Designing a nanobody against a Bradyrhizobium KOW domain protein

The surface this nanobody covers is a patch of strands, loops and a short helical turn on a KOW domain-containing protein from Bradyrhizobium. It mixes aromatic, aliphatic and charged side chains.

Target sequence: MSGSTQTNPRFPPGSRIQVKPTAGPRLAGKTGRVVGVGYYPKSLRVVLDGSKAPITLHADYVVVIDE

Starting nanobody: EVQLVESGGGLVQPGGSLRLSCAASGFTIDDHYFIHWVRRAPGKGEELVARIIPRFGYTYYADSVKGRFTISADISKNTAYLQMNSLRVEDTAVYYCARSLPFDIDDPSISNLDHWGQGTLVTVSS

The two are predicted to dock like this:
């Protein structure tokens, strides 16, 4: 398996995002920014506003809010 | 009325295999839910064993079971499975199937589980 770094062109690092309602009540509506991709295909590492630690979410659970 | 019903537990010798089933009703397992296997050993707390996100096919395994256990899902049967190979005495526990809405894929905690099955007993003994 390749060790190359991947990016998601829809969600480059620094992208402002909002979590969709499908991610459940704990996360829905929260905003943050993308800091990279996760280990799983199409997953993103994001830092939510008010948090210092990144989390991993599937890209289908977020939308870009600053295009 | 969300329900999760585990089956397939039993008595097995060390080195043996079992396959657990988790039949879900009241929701569709590929509808953004995470499905988890959690076990409680006698005198011990709860341990996340494995997790699957059926919609995306992502899986997670506790270090204690990697390479021996395989979680899977059959969307058409609305059922998740835990294939347990190379069983050890330390795997003896009640195994629970549980559900959650999405959260951090990499978080091994069980604090977000909203529905639990009744459990199925697995005993690994000579």
């Amino acid at each position: 398996m390749s060790g190359s770094t991947q990016t998601n062109p829809r969600f480059p690092p620094g992208s402002r995002i909002q979590v969709k309602p499908t991610a459940g009540p704990r996360l829905a509506g929260k905003t943050g920014r993308v800091v990279g991709v996760g280990y799983y295909p199409k997953s993103l590492r994001v830092v939510l506003d008010g948090s210092k630690a990144p989390i991993t979410l599937h890209a289908d659970y977020v939308v870009v809010i600053d295009e | 009325e969300v329900q999760l019903v585990e089956s397939g537990g039993g008595l097995v010798q060390p080195g043996g295999s079992l396959r657990l089933s988790c039949a879900a009703s009241g929701f569709t397992i590929d509808d953004h839910y995470f499905i988890h296997w959690v076990r409680r050993a006698p005198g011990k707390g709860e341990e996340l064993v494995a997790r699957i996100i059926p919609r995306f096919g992502y899986t997670y395994y506790a270090d204690s079971v990697k390479g021996r256990f395989t979680i899977s899902a059959d969307i058409s049967k609305n059922t998740a499975y835990l294939q347990m190979n190379s069983l050890r005495v330390e795997d003896t526990a009640v195994y629970y199937c549980a559900r959650s809405l999405p959260f951090d894929i990499d978080d091994p905690s069980i604090s977000n589980l909203d529905h639990w099955g009744q459990g199925t007993l697995v005993t690994v003994s000579s």

Every structure and every effect on binding here is a computed estimate, and none is measured. Residues are numbered sequentially along each chain, without an antibody scheme. All edits are to the binder, and each mutant is compared with the baseline, the best design so far. The first baseline is the starting nanobody, which cannot be placed reliably on the target.

1. Is P102L + D104V predicted to bind worse than the baseline? Yes, it is worse. CDR3 trades a rigid proline and an acid for two hydrophobic side chains. Neither design has a dependable pose, so contacts cannot explain the drop.

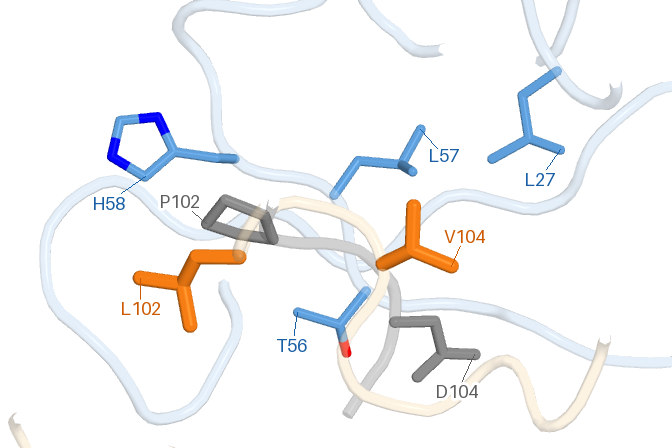
P102L + D104V near target Leu27, Thr56, Leu57 and His58, with the old binder laid onto the new pose, old side chains gray, new ones orange and target residues blue. Each close-up shows one of several predicted models, with close polar atoms joined by dashes; the text counts only contacts that most of the models share.

2. Does Y58R + F103R gain or lose predicted affinity? It loses affinity. Aromatic rings in CDR2 and CDR3 become flexible, positive side chains, and the placement stays uncertain. Either the lost rings or the added charge could be responsible.

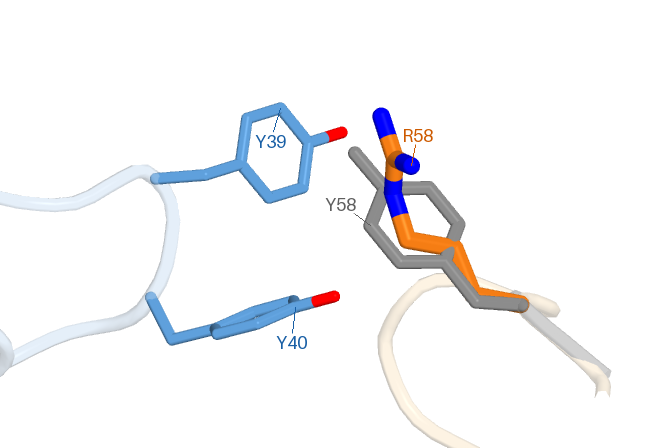
Y58R near target Tyr39 and Tyr40, with the old binder laid onto the new pose.

3. Would F103R + D104T be a gain or a loss for modelled binding? A loss. CDR3 gives up a ring and becomes more positive, still without a settled pose. Arg103 appears in both this mutant and the previous one, but never alone.

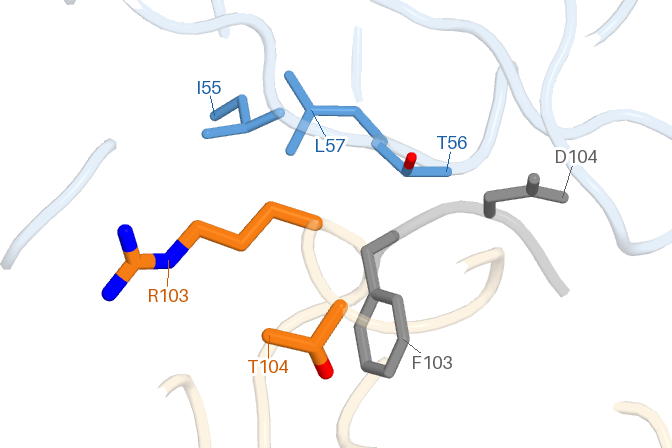
F103R + D104T near target Ile55, Thr56 and Leu57, with the old binder laid onto the new pose.

4. Would F56S + Y58N strengthen the predicted grip? No, it weakens it. Two CDR2 rings become small polar groups. No contacts can be trusted, though the loop presumably has less surface to bury.

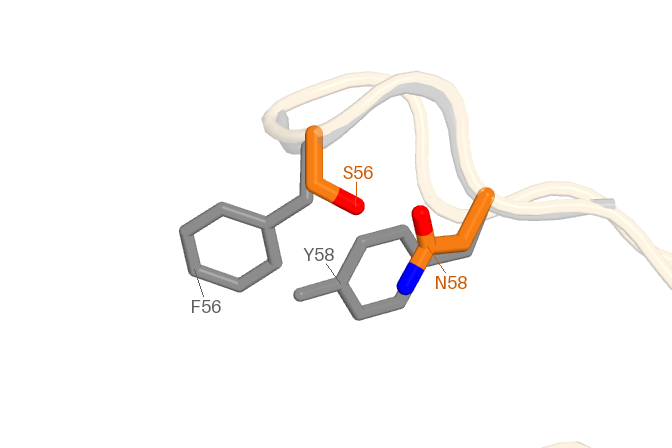
F56S + Y58N, with the old binder laid onto the new pose and no target residue close enough to draw.

5. Does F56Q + D106T lose computed affinity? Yes, affinity is lost. Neutral polar residues replace a CDR2 ring and a CDR3 acid. With the docking unresolved, the cause remains open.

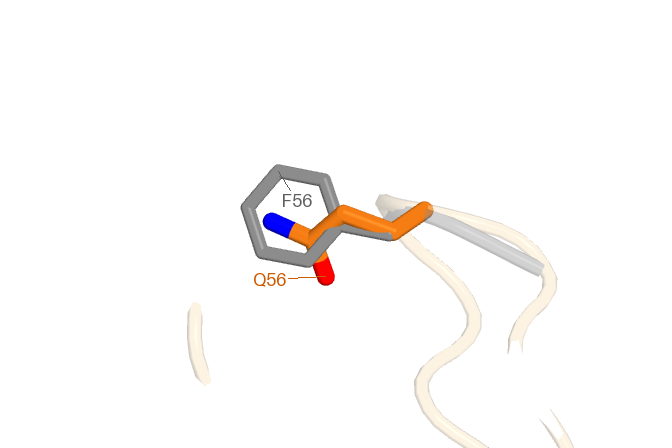
F56Q, with the old binder laid onto the new pose and no target residue close enough to draw.

6. Briefly, what is D104E + I105L expected to do to binding? Impair it. These conservative CDR3 edits lengthen an acid and move a hydrophobic branch. Shape may matter here, but no reliable pose shows how.

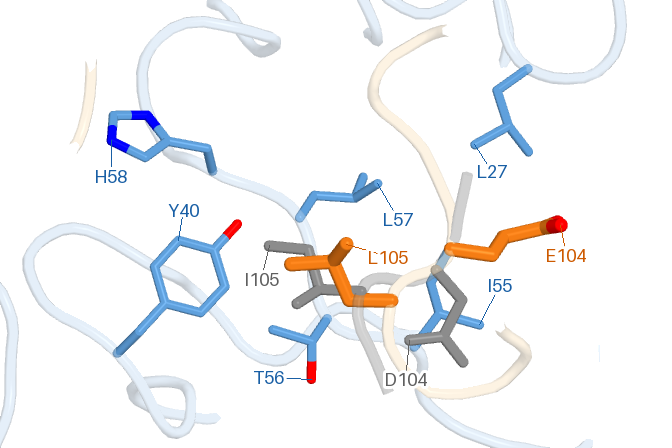
D104E + I105L near target Leu27, Tyr40 and Ile55 through His58.

7. Is Y58V + P102M a worse binder in the prediction? Yes, it is. CDR2 loses a ring and its hydroxyl, while CDR3 loses the backbone restraint of proline. The interface remains undefined.

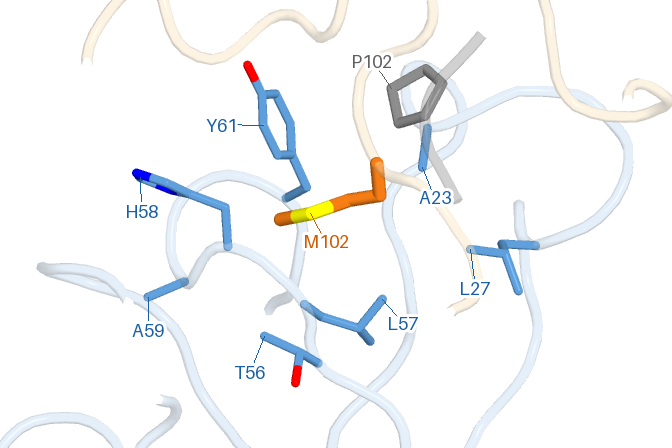
P102M among target residues including Ala23, Leu27, Leu57 and Tyr61.

8. Does Y58L gain or lose modelled affinity? It loses affinity. Although the pose is still doubtful, this lone edit suggests that hydrophobic bulk cannot replace the ring or hydroxyl of binder Tyr58 in CDR2.

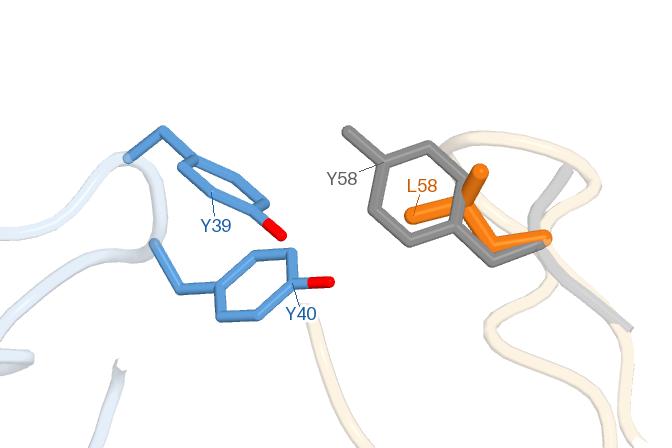
Y58L near target Tyr39 and Tyr40, with the old binder laid onto the new pose.

9. Would P102K + D104P be a gain or a loss for predicted binding? A loss. The proline shifts two places along CDR3, an acid goes and a positive charge arrives. This may reshape the loop, but there are no firm contacts to compare.

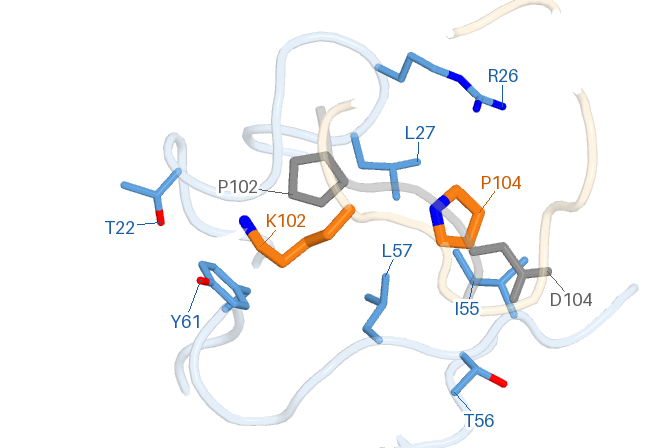
P102K + D104P among target residues including Arg26, Leu27, Ile55 and Tyr61.

10. Would L101G + I105F tighten the computed grip? No, it loosens it. CDR3 loses one side chain and enlarges another, without finding a convincing placement. The starting nanobody remains the baseline.

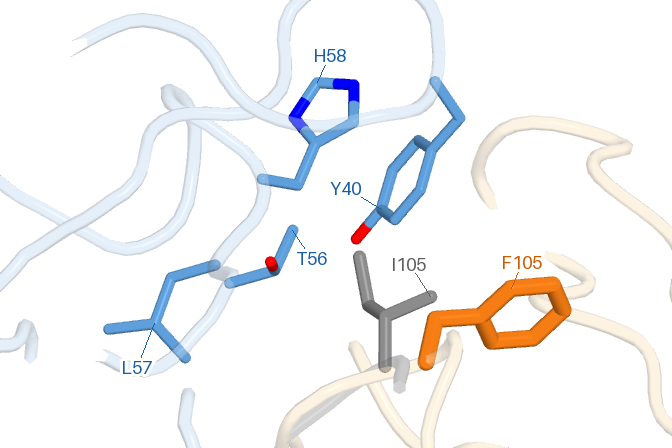
I105F near target Tyr40, Thr56, Leu57 and His58.

11. Does F103Y lose predicted affinity? No, it gains affinity and becomes the baseline. The binder now has a credible pose, in which Tyr103 of CDR3 just grazes target Leu27, Thr56 and Leu57. The added hydroxyl is the only change, but such light contacts do not explain its benefit.

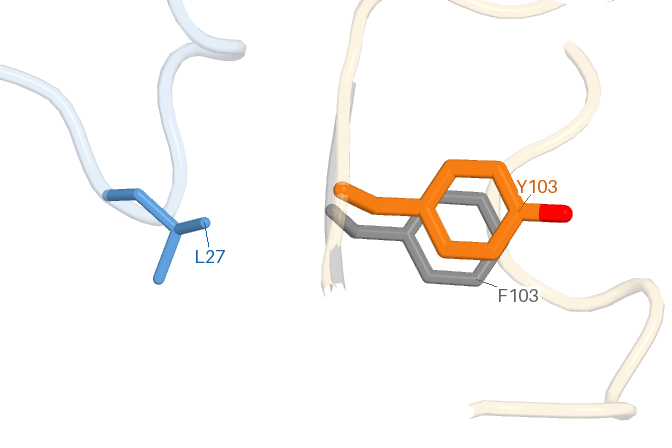
F103Y beside target Leu27.

12. In short, how does L101Y + D106E affect modelled binding? It improves it, and both CDR3 edits are kept. Binder Leu101 only brushes target Gly24 and Pro25, whereas Tyr101 rests against them, as suits a flat ring beside glycine and proline. Binder Glu106 keeps the aspartate's salt bridge to target Arg45 and hydrogen bond to Thr56. Probably through its longer reach, it also hydrogen-bonds to the target's Tyr39 backbone and lies against Tyr39, Tyr40 and Thr56. Elsewhere, binder Asp104 gains a salt bridge to target Arg45, and binder Ile105 leaves target Leu57. Either edit could drive the gain.

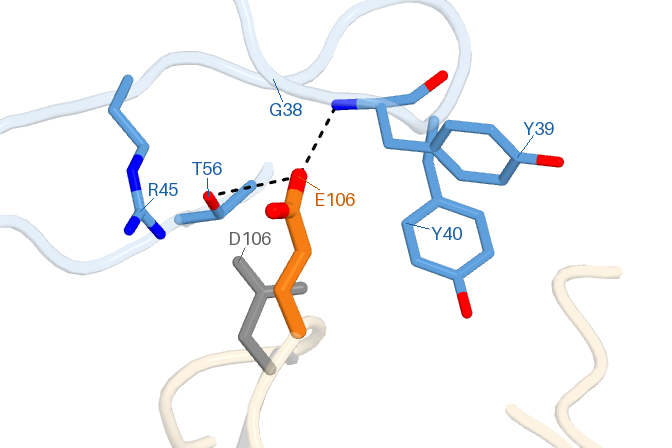
D106E near target Gly38, Tyr39, Tyr40, Arg45 and Thr56.

13. Is F56G + Y58T expected to bind worse than the baseline? Yes, far worse. In the baseline's CDR2, Phe56 leans on target His58 and Tyr61. Binder Tyr58 contacts target Tyr40, Pro41 and His58, hydrogen-bonding to His58 and the Pro41 backbone. The mutant has no reliable pose, plausibly because glycine and threonine are too small to cover this aromatic patch.

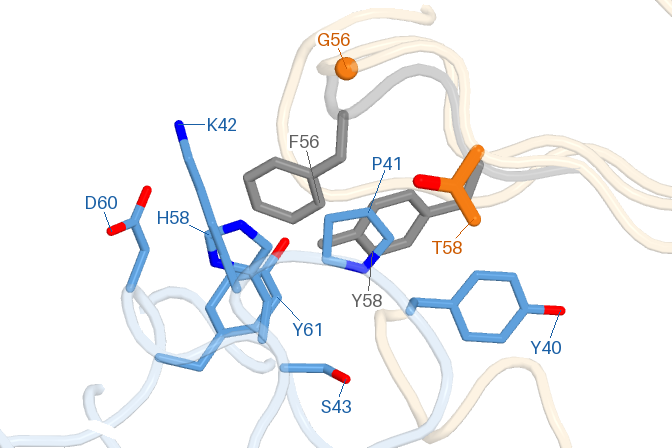
F56G + Y58T laid onto the earlier pose, near target residues including Tyr40, Pro41, His58 and Tyr61.

14. Does H32Y + E106Y gain or lose computed affinity? It loses a great deal. His32 in CDR1 sits against target Thr22 and Tyr61 and hydrogen-bonds to the latter, while binder Glu106 links to target Tyr39, Arg45 and Thr56. With tyrosines at both positions, the placement becomes uncertain. Crowding or the lost charge may be to blame.

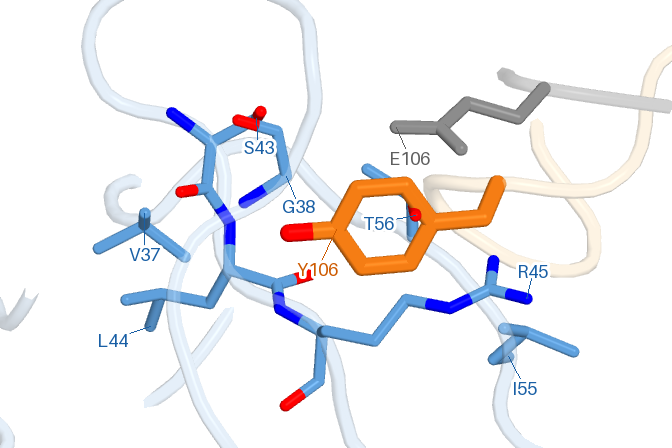
E106Y laid onto the earlier pose, near target residues including Gly38, Ser43, Arg45 and Thr56.

15. Would I53F + I105L be a gain or a loss for predicted binding? A gain, and both edits carry forward. In CDR2, Ile53 makes no lasting contact, but the larger Phe53 reaches target Tyr61. In CDR3, Leu105 keeps isoleucine's packing with target Tyr40 and Thr56 and its backbone-to-backbone hydrogen bond with Thr56, then adds Leu57 and His58. Binder Tyr103 settles against target Gly24 and Arg26, hydrogen-bonding to the Arg26 backbone. These additions apparently outweigh two losses: binder Pro102 leaves target Ala23, and binder Glu106 gives up its salt bridge to target Arg45.

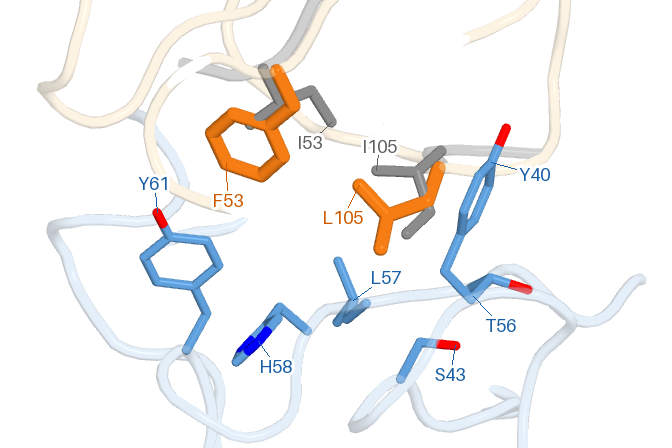
I53F + I105L near target Tyr40, Ser43, Thr56, Leu57, His58 and Tyr61.

16. Would R51V + D104E strengthen the modelled grip? No, it weakens it greatly. Arg51 in CDR2 only skims target Tyr40, while Asp104 in CDR3 fits against target Ile55 and hydrogen-bonds to the Thr56 backbone. The mutant no longer docks convincingly. A longer acid may spoil that close fit, consistent with mutant 6, though removing the arginine could also matter.

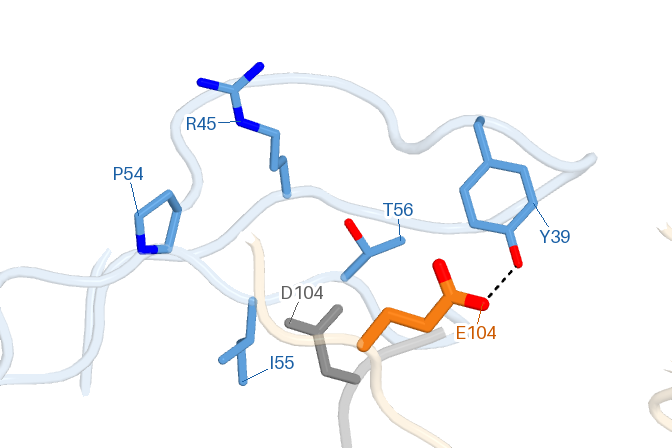
D104E near target Tyr39, Arg45, Pro54, Ile55 and Thr56.

17. Does H32G + E106D lose predicted affinity? Yes, by a wide margin. Binder Gly32 forfeits the histidine's hydrogen bond and packing, leaving only a faint touch on target Tyr61. Binder Asp106 keeps both hydrogen bonds but no longer nestles against target Tyr39 and Tyr40. Binder Phe56 also slips off target Tyr61. Thinner packing at both sites is the likely cost.

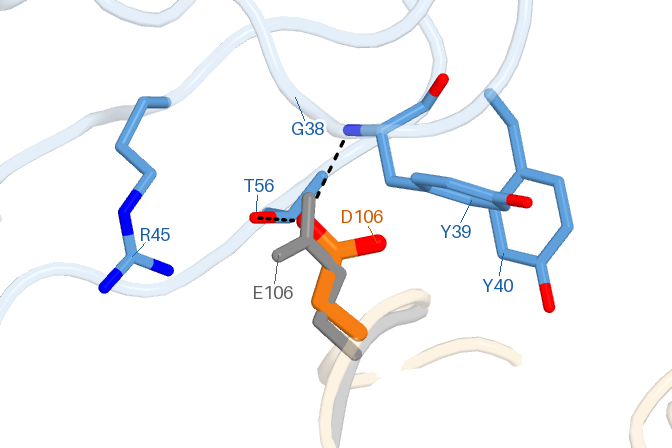
E106D near target Gly38, Tyr39, Tyr40, Arg45 and Thr56.

18. Briefly, what does L105I + E106D do to computed binding? It impairs it. Both CDR3 positions revert to their starting residues. Binder Ile105 picks up target Ser43 but loses Leu57 and His58, and binder Asp106 loses target Tyr40. Binder Tyr58 also stops packing against target Pro41. The hydrogen bonds survive, which points to side-chain fit as the difference.

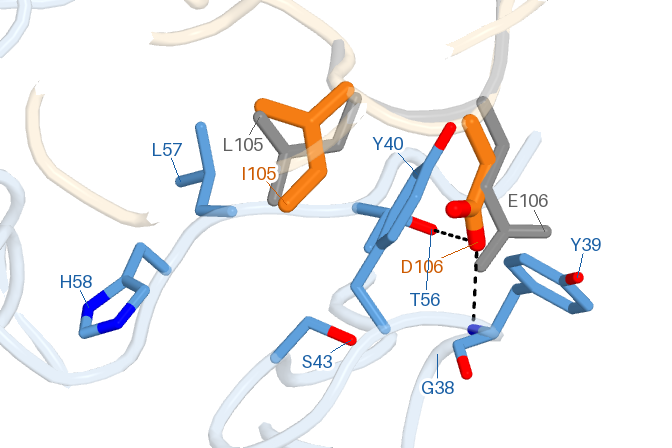
L105I + E106D near target residues including Tyr39, Tyr40, Ser43, Thr56, Leu57 and His58.

19. Is P108V + N112D predicted to bind worse than the baseline? No, it is better, and both CDR3 edits are kept. Binder Asn112 hardly meets target Arg26, whereas the negative Asp112 forms a salt bridge with it. That pairing is the likelier cause, since neither proline nor valine at binder position 108 holds a steady contact, but an effect on loop shape remains possible. Binder Tyr58 again loses its packing with target Pro41, so that contact seems dispensable.

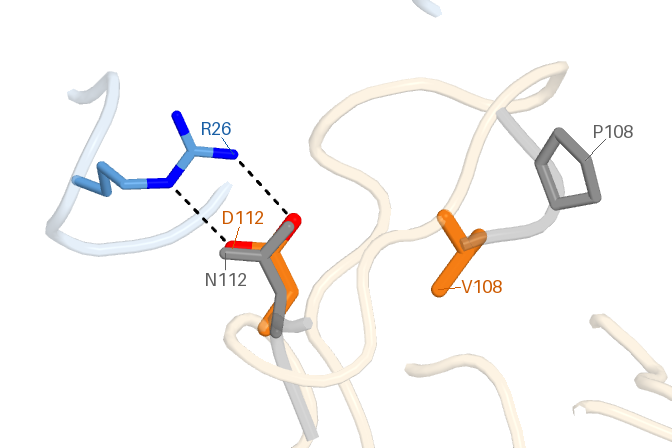
P108V + N112D with target Arg26.

The best design is mutant 19, which carries I53F + L101Y + F103Y + I105L + D106E + P108V + N112D. It is predicted to bind far better than the start, with a confidently modelled interface.

Final sequence: EVQLVESGGGLVQPGGSLRLSCAASGFTIDDHYFIHWVRRAPGKGEELVARIFPRFGYTYYADSVKGRFTISADISKNTAYLQMNSLRVEDTAVYYCARSYPYDLEDVSISDLDHWGQGTLVTVSS

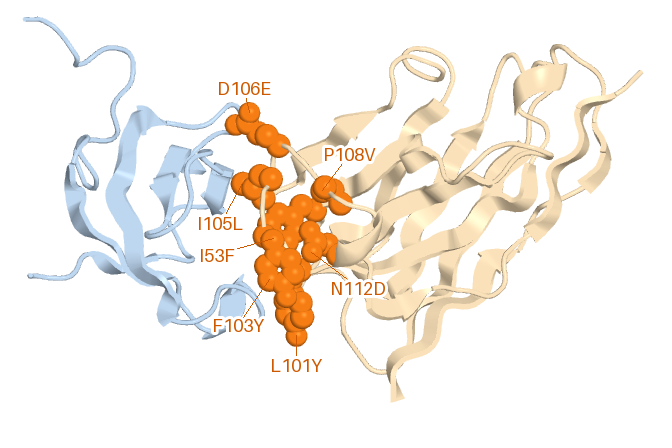
The whole final complex, with the target pale blue, the binder pale orange and side chains that differ from the start as orange spheres.

The predictions favor a CDR3 that follows the target strand around Thr56. On the binder, this means a short acid at 104 to meet the target backbone, leucine at 105 to spread over target Tyr40, Leu57 and His58, and the longer glutamate at 106 to reach target Tyr39 and Tyr40. Binder tyrosines at 101 and 103 cover the target from Ala23 to Leu27, and an acid at binder position 112 pairs with target Arg26.

They also favor rings against the target's Tyr40, His58 and Tyr61, supplied by binder His32, Phe53, Phe56 and Tyr58. They disfavor shrinking those rings, replacing binder Pro102 or Asp104, putting arginine at 58 or 103, and exchanging Glu106 for a shorter or aromatic residue. Only the preferences for tyrosine over phenylalanine at 103 and over leucine at 58 rest on single edits. The others are inferred from paired edits and their modelled contacts.